# Shaping a nanobody interface against RnfH

The target is protein RnfH from Laribacter hongkongensis. Its binding site combines an exposed strand edge with a neighbouring helical patch. The structures and outcomes described here all come from computer prediction, and none has been measured.

Target sequence: MATTDDISVEVAYALPERQSLVRLKVPAGTTARDAIGLSGLLDQYPGIDADTMKIGIFSRPVKADTVLREHDRVEIYRPLIADPKAVRRARAEAGKAMKKGGGDGDTP

Starting nanobody (VHH) sequence: QLQLVESGGGLVQAGGSMRLSCAASGTSDLLYMGWHRQAPGKQRELVAKIFFNSITYDDSVKGRFTISRDNTKNTVYLQMNSLKVEDTAVYYCAAYSSSVDYEFYWGQGTQVTVSS

A model of the two together, with the target as the first chain:
């Protein structure tokens, strides 16, 4: 009798003041990108840019299309603290002429 | 609770066609509906999926199989053309709801047998 091939994986995101850990049961062959989408964390944390996010498994950086194994934990890395001047300049450029990623809109 | 009922399997000669259907009962918004298959002695593998309106096919079925979905009936279909003996497997419907249980729901499976 065939048994399910679903695997148990986790998706984690940590900020200095809180962390989120979502446990999922997903088909074998699920990628890190798929698991992150299924976790709902992109909706919960709009500061994560799905196109540029850096991720790891057991402290090793991996590509988003990496196929997960049983008991893998996908870790979405917190972006480095941005230079305040660079952030202000990017916001000024995006506000009138050019959109930057994340936040209040995806595309112009 | 989400329940999935597959239909449409059976025996077909190589080169033939077959259509599988899977009806989901429930009130959930389904993020994922798809078809997976398990051949004897192998792991269950993805065949085709619809995930956030994006369609993905396994390379072995591209150009031969077509997945589609009728949201008004909560039903997903798999049209299988140009069937090969290697397509012989139990085909399982899979769905993932927008709910917070974070797990996939599976049908009971339907046997597809392709004879040469």
């Amino acid at each position: 009798m065939a048994t399910t091939d679903d695997i148990s994986v986790e998706v984690a995101y940590a900020l200095p003041e809180r962390q989120s850990l979502v446990r999922l049961k997903v088909p074998a062959g699920t990628t890190a990108r798929d698991a992150i989408g299924l976790s709902g964390l992109l909706d919960q944390y709009p500061g994560i840019d799905a196109d540029t996010m850096k991720i790891g498994i057991f402290s090793r950086p991996v590509k988003a299309d990496t196929v997960l194994r049983e008991h893998d934990r996908v870790e979405i890395y917190r972006p480095l603290i941005a230079d305040p001047k660079a952030v202000r300049r990017a916001r000024a450029e995006a506000g009138k002429a050019m959109k930057k990623g994340g936040g209040d809109g995806d595309t112009p | 609770q989400l329940q999935l009922v597959e239909s449409g399997g059976g025996l077909v000669q190589a080169g033939g066609s077959m259509r599988l259907s899977c009806a989901a009962s429930g009130t959930s918004d389904l993020l994922y509906m798809g078809w997976h298959r398990q051949a004897p002695g192998k792991q269950r593998e993805l065949v085709a999926k619809i995930f956030f309106n994006s369609i993905t096919y396994d390379d072995s079925v591209k150009g031969r199989f077509t997945i589609s979905r009728d949201n008004t009936k909560n039903t997903v279909y798999l049209q299988m053309n140009s069937l090969k003996v290697e397509d012989t497997a139990v085909y399982y419907c899979a769905a993932y709801s927008s709910s917070v249980d974070y797990e996939f729901y599976w049908g009971q499976g339907t046997q597809v047998t392709v004879s040469s």

The strand edge runs from target Val22 to Pro27, with Asp6 nearby, and the helical patch includes target Asp34, Gly37, Leu38 and Asp43. Residues are numbered sequentially along each chain, without an antibody numbering scheme. Every substitution is in the binder, and each variant is built on and compared with the baseline, the best design so far.

## CDR1 and the margin of the site

What does S28T do to the interaction? Binder Ser28, in the CDR1 loop, has no lasting contact with the target.

Result: Nothing notable; the predicted interaction holds, and the baseline is unchanged. Thr28 finds no partner either, which probably explains why its extra methyl group matters little, although a few contacts shift elsewhere.

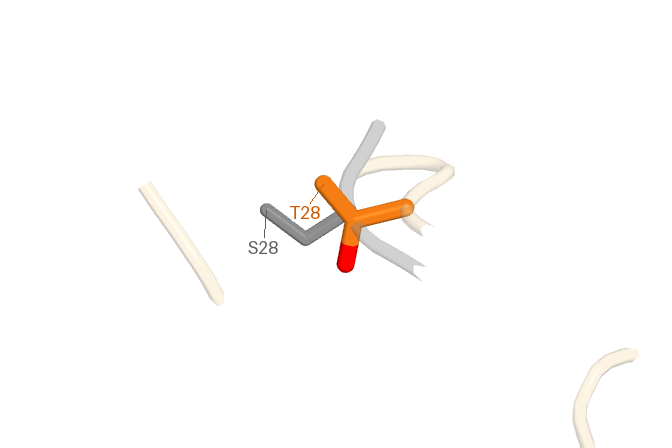
S28T, with no target residue close enough to draw; close-ups show the old side chain in gray, the new one in orange and target residues in blue. Dashes in these pictures mark polar contacts in a single prediction; the text goes by what most predictions agree on, which may be fewer bonds.

## CDR2 and CDR3 across the helix and strand

Is K49H+F51Y+Y96L harmful or helpful? In CDR2, Lys49 forms a salt bridge with target Asp34, and Phe51 rests on target Asp34 and Leu38. In CDR3, Tyr96 lies against that leucine and hydrogen-bonds to its backbone.

Result: Very harmful, according to the prediction. The binder no longer has a reliable placement. Disturbing three contacts with the helix may be too much, but the blame cannot be divided.

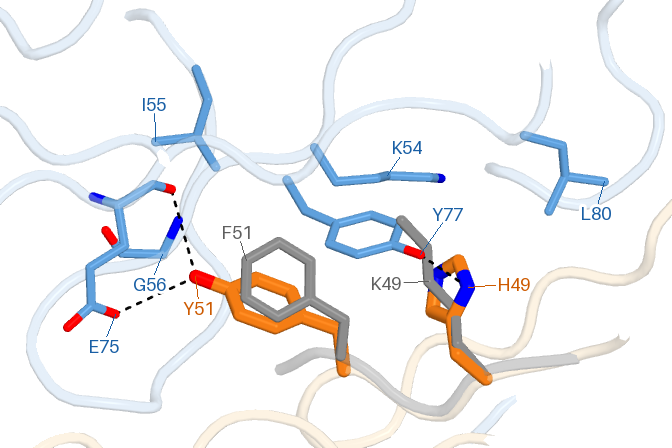
F51Y and K49H, with the old binder overlaid on the new pose, near target Lys54, Ile55, Glu75 and Tyr77.

Would leaving F104W off the panel mean missing a better binder? Phe104, in CDR3, pairs its backbone with that of target Lys25 and nestles against target Val26, Pro27 and Leu38.

Result: No, predicted binding declines sharply. No dependable complex emerges, perhaps because the larger indole ring cannot fit while the backbones stay paired.

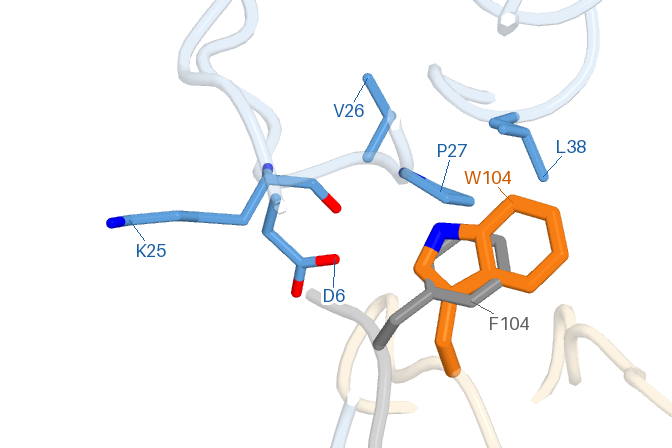
F104W beside target Asp6, Lys25, Val26, Pro27 and Leu38.

Is F51H+E103L+F104G an upgrade or a downgrade? Binder Phe51 covers target Asp34 and Leu38, binder Glu103 leans on target Lys25, and binder Phe104 spans strand and helix.

Result: A large predicted downgrade, with the binding position left uncertain. Glycine removes a side chain and makes the backbone more flexible, while histidine is more polar than phenylalanine. Either could hurt, as could losing the glutamate.

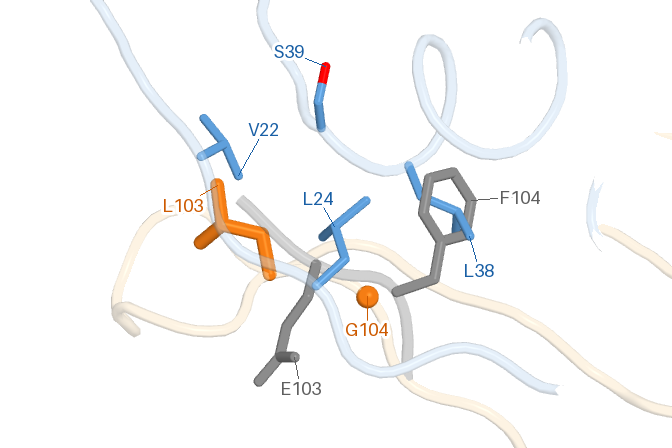
F104G and E103L, with the old binder overlaid on the new pose, near target Val22, Leu24, Leu38 and Ser39.

What does S28T+Y96F+V100Y do to the interaction? Binder Ser28 and Val100 have no regular partners, while binder Tyr96 touches target Leu38 and bonds to its backbone.

Result: It loosens the modelled interaction. Phe96 still meets target Leu38 but lacks the hydroxyl for the hydrogen bond, and the other two new residues make no stable contact. The missing bond is a plausible cause, though it is not isolated here.

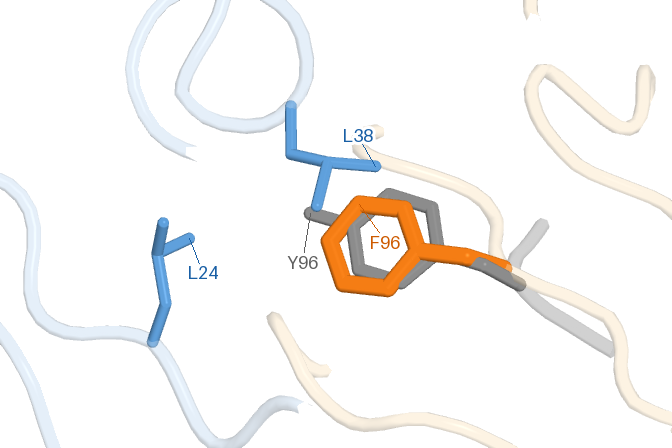
Y96F beside target Leu24 and Leu38.

Is F51V harmful or helpful? The ring of binder Phe51 lies across target Asp34 and Leu38.

Result: Probably harmful to predicted binding. Val51 only grazes target Asp34 and loses Leu38, suggesting that valine is too short to cover the helix.

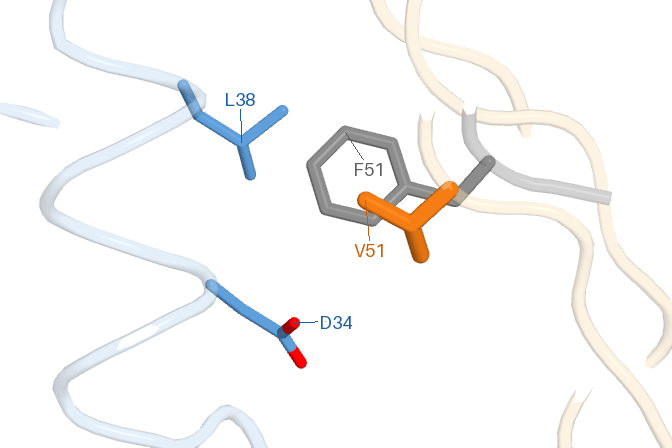
F51V beside target Asp34 and Leu38.

Would skipping Y96F on its own mean missing a better binder? Binder Tyr96 offers target Leu38 both a ring to rest against and a hydrogen bond.

Result: No, computed binding falls steeply, and the model cannot place the binder with confidence. Only a hydroxyl has gone, so its bond appears important in the starting design, which remains the baseline.

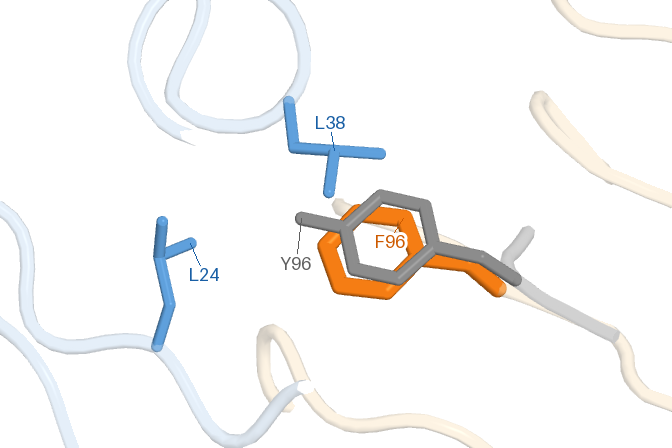
Y96F with target Leu24 and Leu38.

Is F51L+N53G+Y96F an upgrade or a downgrade? Binder Phe51 touches target Asp34 and Leu38, binder Tyr96 bonds to that leucine's backbone, and Asn53 in CDR2 has no consistent contact.

Result: A predicted upgrade, and all three substitutions enter the baseline. Leu51 keeps both helix contacts, Phe96 touches target Leu24 as well as Leu38, and Gly53 has no partner. Since Y96F alone fares badly, its effect seems to depend on its company. Leucine or a more flexible CDR2 may let the binder settle in a way that no longer needs the hydroxyl.

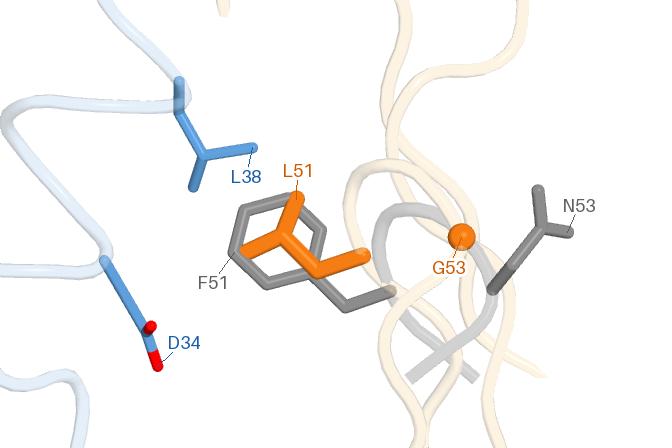
F51L and N53G near target Asp34 and Leu38.

## CDR1 and the helical patch

What does L31R do to the interaction? Leu31, in CDR1, only brushes target Leu38.

Result: It loosens the predicted interaction and is not kept. Arg31 gains a salt bridge with target Asp43, while binder Trp106 stops resting on target Asp6. An exposed ion pair may not repay the cost of shedding water and immobilizing a long side chain.

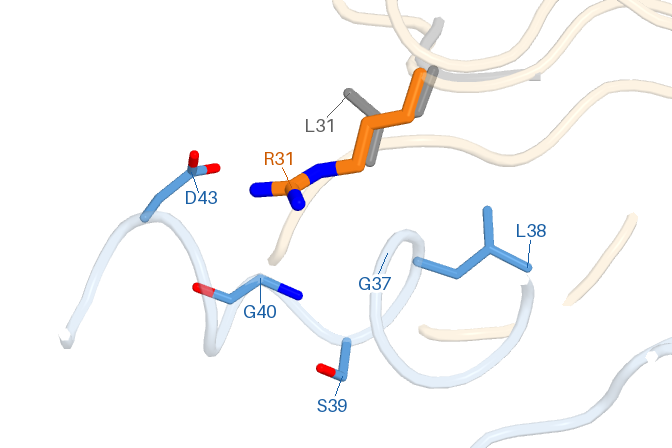
L31R near target Gly37, Leu38, Ser39, Gly40 and Asp43.

Is L31R+F52L+S54T harmful or helpful? Binder Leu31 skims target Leu38. In CDR2, Phe52 sits on target Gly37, and Ser54 makes no lasting contact.

Result: Slightly helpful, the prediction suggests, and all three are carried forward. Arg31 pairs with target Asp43, lies along Leu38 and hydrogen-bonds to the backbone of Gly37. Leu52 stays on that glycine, and Thr54 has no partner. The smaller residue at 52 may help the arginine settle, but its effect cannot be separated from that of S54T.

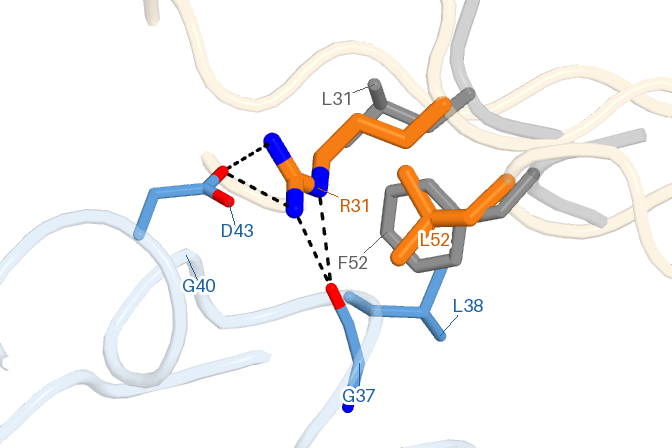
L31R and F52L near target Gly37, Leu38, Gly40 and Asp43.

Would passing over R31Y mean missing a better binder? Binder Arg31 now engages target Gly37, Leu38 and Asp43.

Result: No, binding is expected to decline. Tyr31 touches target Leu38 and hydrogen-bonds to Asp43, but the salt bridge and backbone bond are gone. A rigid ring may fit this spot less easily than an aliphatic chain.

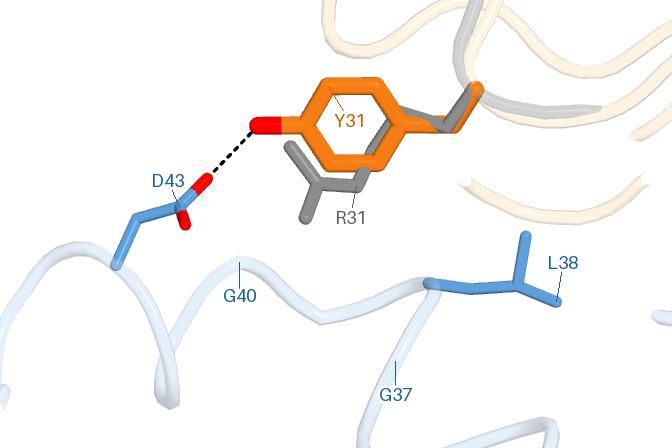
R31Y near target Gly37, Leu38, Gly40 and Asp43.

## The loops around target Leu38

Is F104M an upgrade or a downgrade? Binder Phe104 contacts target Val26, Pro27 and Leu38 and shares a backbone bond with Lys25.

Result: A computed downgrade. Met104 keeps the backbone bond and the contacts with target Val26 and Pro27, but trades Leu38 for Asp6. Flexible methionine may brace the paired strands less well.

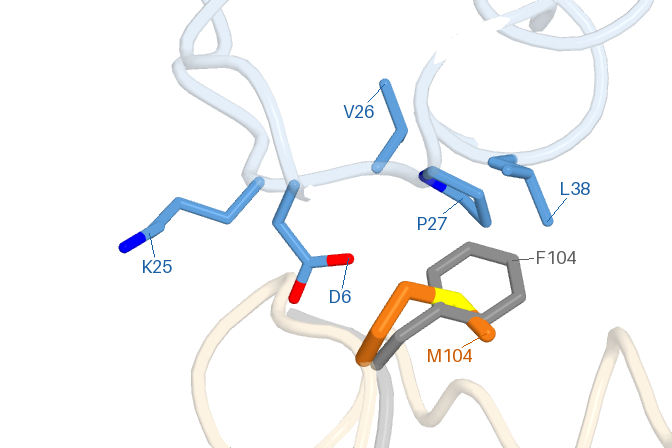
F104M beside target Asp6, Lys25, Val26, Pro27 and Leu38.

What does R31I do to the interaction? Binder Arg31 makes polar bonds with target Gly37 and Asp43 and lies against Leu38.

Result: Nothing notable; the modelled interaction holds, and arginine stays in the baseline. Ile31 keeps only the contact with target Leu38, while binder Phe96 regains target Leu24. Nonpolar contact appears to serve about as well here as the arginine's polar bonds.

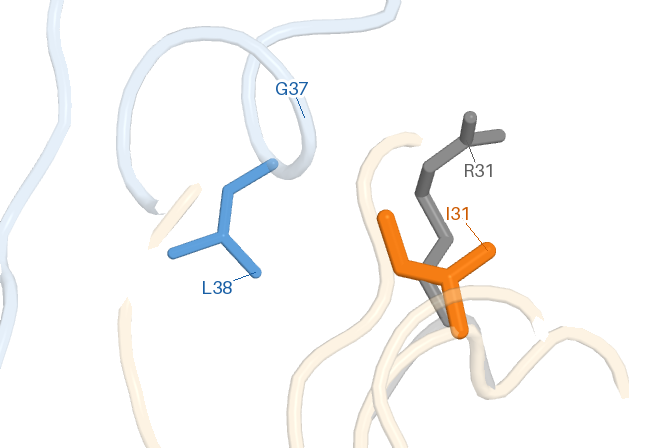
R31I, with the old binder overlaid on the new pose, near target Gly37 and Leu38.

Is S98I harmful or helpful? Ser98, in CDR3, makes only glancing contact with target Leu38.

Result: Helpful in the prediction, so Ile98 joins the baseline. It lightly brushes target Leu38, Ser39 and Gly40. It may extend the nonpolar cover over the helix, though such faint contacts do not fully explain the gain.

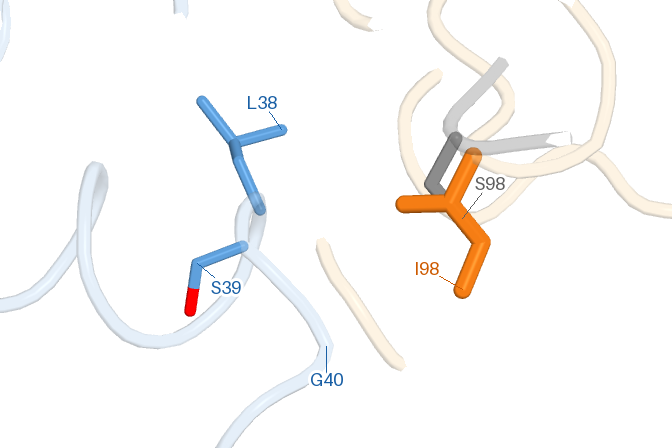
S98I near target Leu38, Ser39 and Gly40.

Would omitting M33V+L51I+V100E mean missing a better binder? Binder Leu51 rests on target Asp34 and Leu38, while Met33 in CDR1 and Val100 in CDR3 have no stable contact.

Result: No, predicted binding declines. Ile51 keeps target Asp34 but loses Leu38, and binder Glu103 slips off target Lys25. Val33 and Glu100 find no partners. Isoleucine branches closer to the backbone than leucine and may fit less well, although the other substitutions could act indirectly.

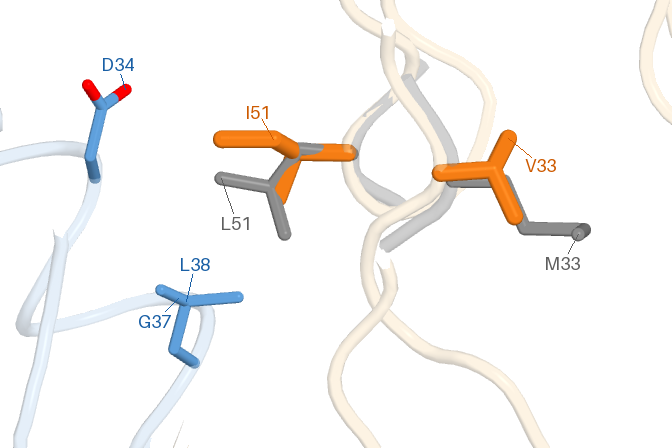
L51I and M33V near target Asp34, Gly37 and Leu38.

Is F104V an upgrade or a downgrade? Binder Phe104 pairs with the backbone of target Lys25 and touches Val26, Pro27 and Leu38.

Result: A slight predicted upgrade, which becomes the baseline. Val104 retains the strand contacts and gives up target Leu38, while binder Leu51 gains target Gly37. Methionine also loses that leucine yet fares worse, so the difference may lie in valine's preference for an extended strand conformation.

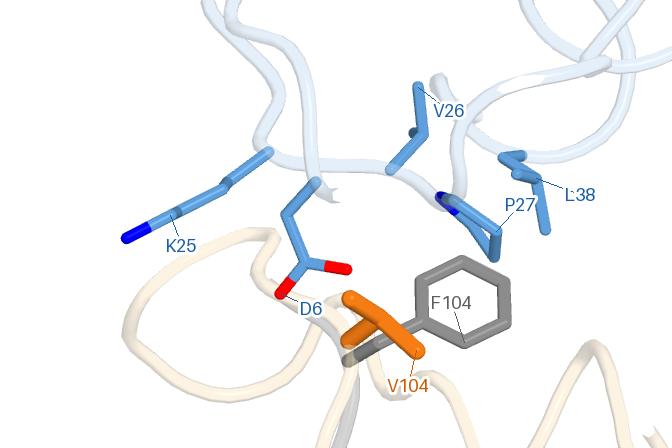
F104V beside target Asp6, Lys25, Val26, Pro27 and Leu38.

What does R31K+L51I+I98S do to the interaction? Binder Arg31 engages target Gly37, Leu38 and Asp43; binder Leu51 covers target Asp34, Gly37 and Leu38; and binder Ile98 skims target Leu38 to Gly40.

Result: It loosens the computed interaction. Lys31 keeps only target Leu38, Ile51 loses target Gly37, and Ser98 has no regular contact. The loss may be shared, and reversing the favourable S98I probably contributes.

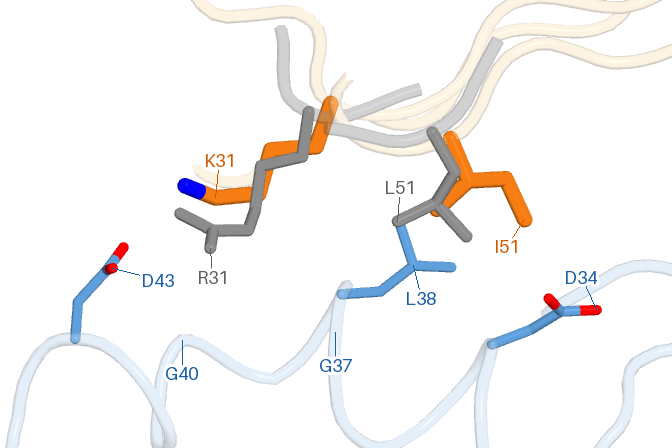
R31K and L51I near target Asp34, Gly37, Leu38 and Asp43.

Is R31W harmful or helpful? Binder Arg31 runs along target Leu38 and bonds to Gly37 and Asp43.

Result: Very harmful in the model, which no longer gives a trustworthy arrangement of the complex. Taken with the tyrosine variant, this suggests that bulky rings suit this position poorly.

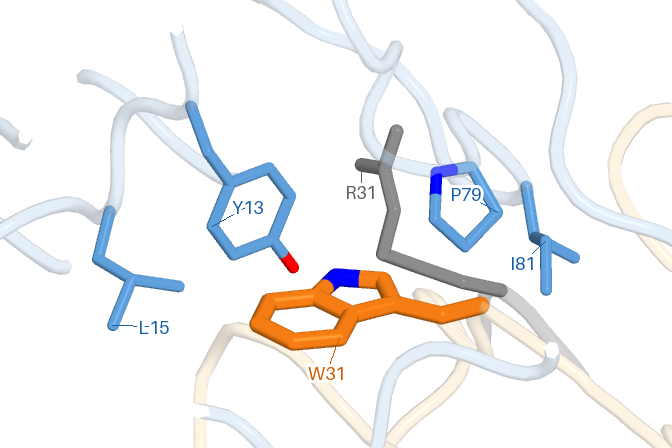
R31W, with the old binder overlaid on the new pose, near target Tyr13, Leu15, Pro79 and Ile81.

## The whole interface

The best design carries L31R+F51L+F52L+N53G+S54T+Y96F+S98I+F104V. It is predicted to bind far better than the start, and its interface is modelled with confidence.

Final sequence: QLQLVESGGGLVQAGGSMRLSCAASGTSDLRYMGWHRQAPGKQRELVAKILLGTITYDDSVKGRFTISRDNTKNTVYLQMNSLKVEDTAVYYCAAFSISVDYEVYWGQGTQVTVSS

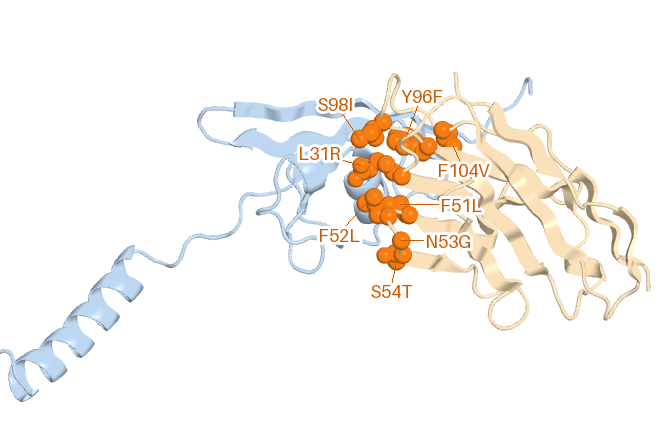
The final complex, with the target in pale blue, the binder in pale orange and the side chains that differ from the start as orange spheres.

Along the strand edge, the predictions favor a CDR3 that pairs with the backbone of target Lys25 through binder positions 102 and 104. Binder Tyr102 also covers target Val22 and Leu24. Position 104 suits a nonpolar side chain of limited flexibility, with valine slightly ahead of phenylalanine. In the binder's framework, His36 and Trp106 rest on target Pro27, Trp106 bonds to target Asp6, and Arg44 bonds to target Asp5, though no variant tests these residues or Tyr102.

On the helical patch, the predictions favor surrounding target Leu38 with binder positions 31, 32, 51 and 96, with isoleucine nearby at 98. The best combination has leucines at 51 and 52 over target Gly37 and keeps binder Lys49 paired with target Asp34. Position 31 accepts arginine or isoleucine about equally, so a salt bridge to target Asp43 appears optional.

The predictions argue against aromatic rings at binder position 31, tryptophan or methionine at 104, and probably valine or isoleucine at 51. They also discourage removing the hydroxyl of binder Tyr96 in isolation: phenylalanine there comes out ahead only when it arrives with F51L+N53G.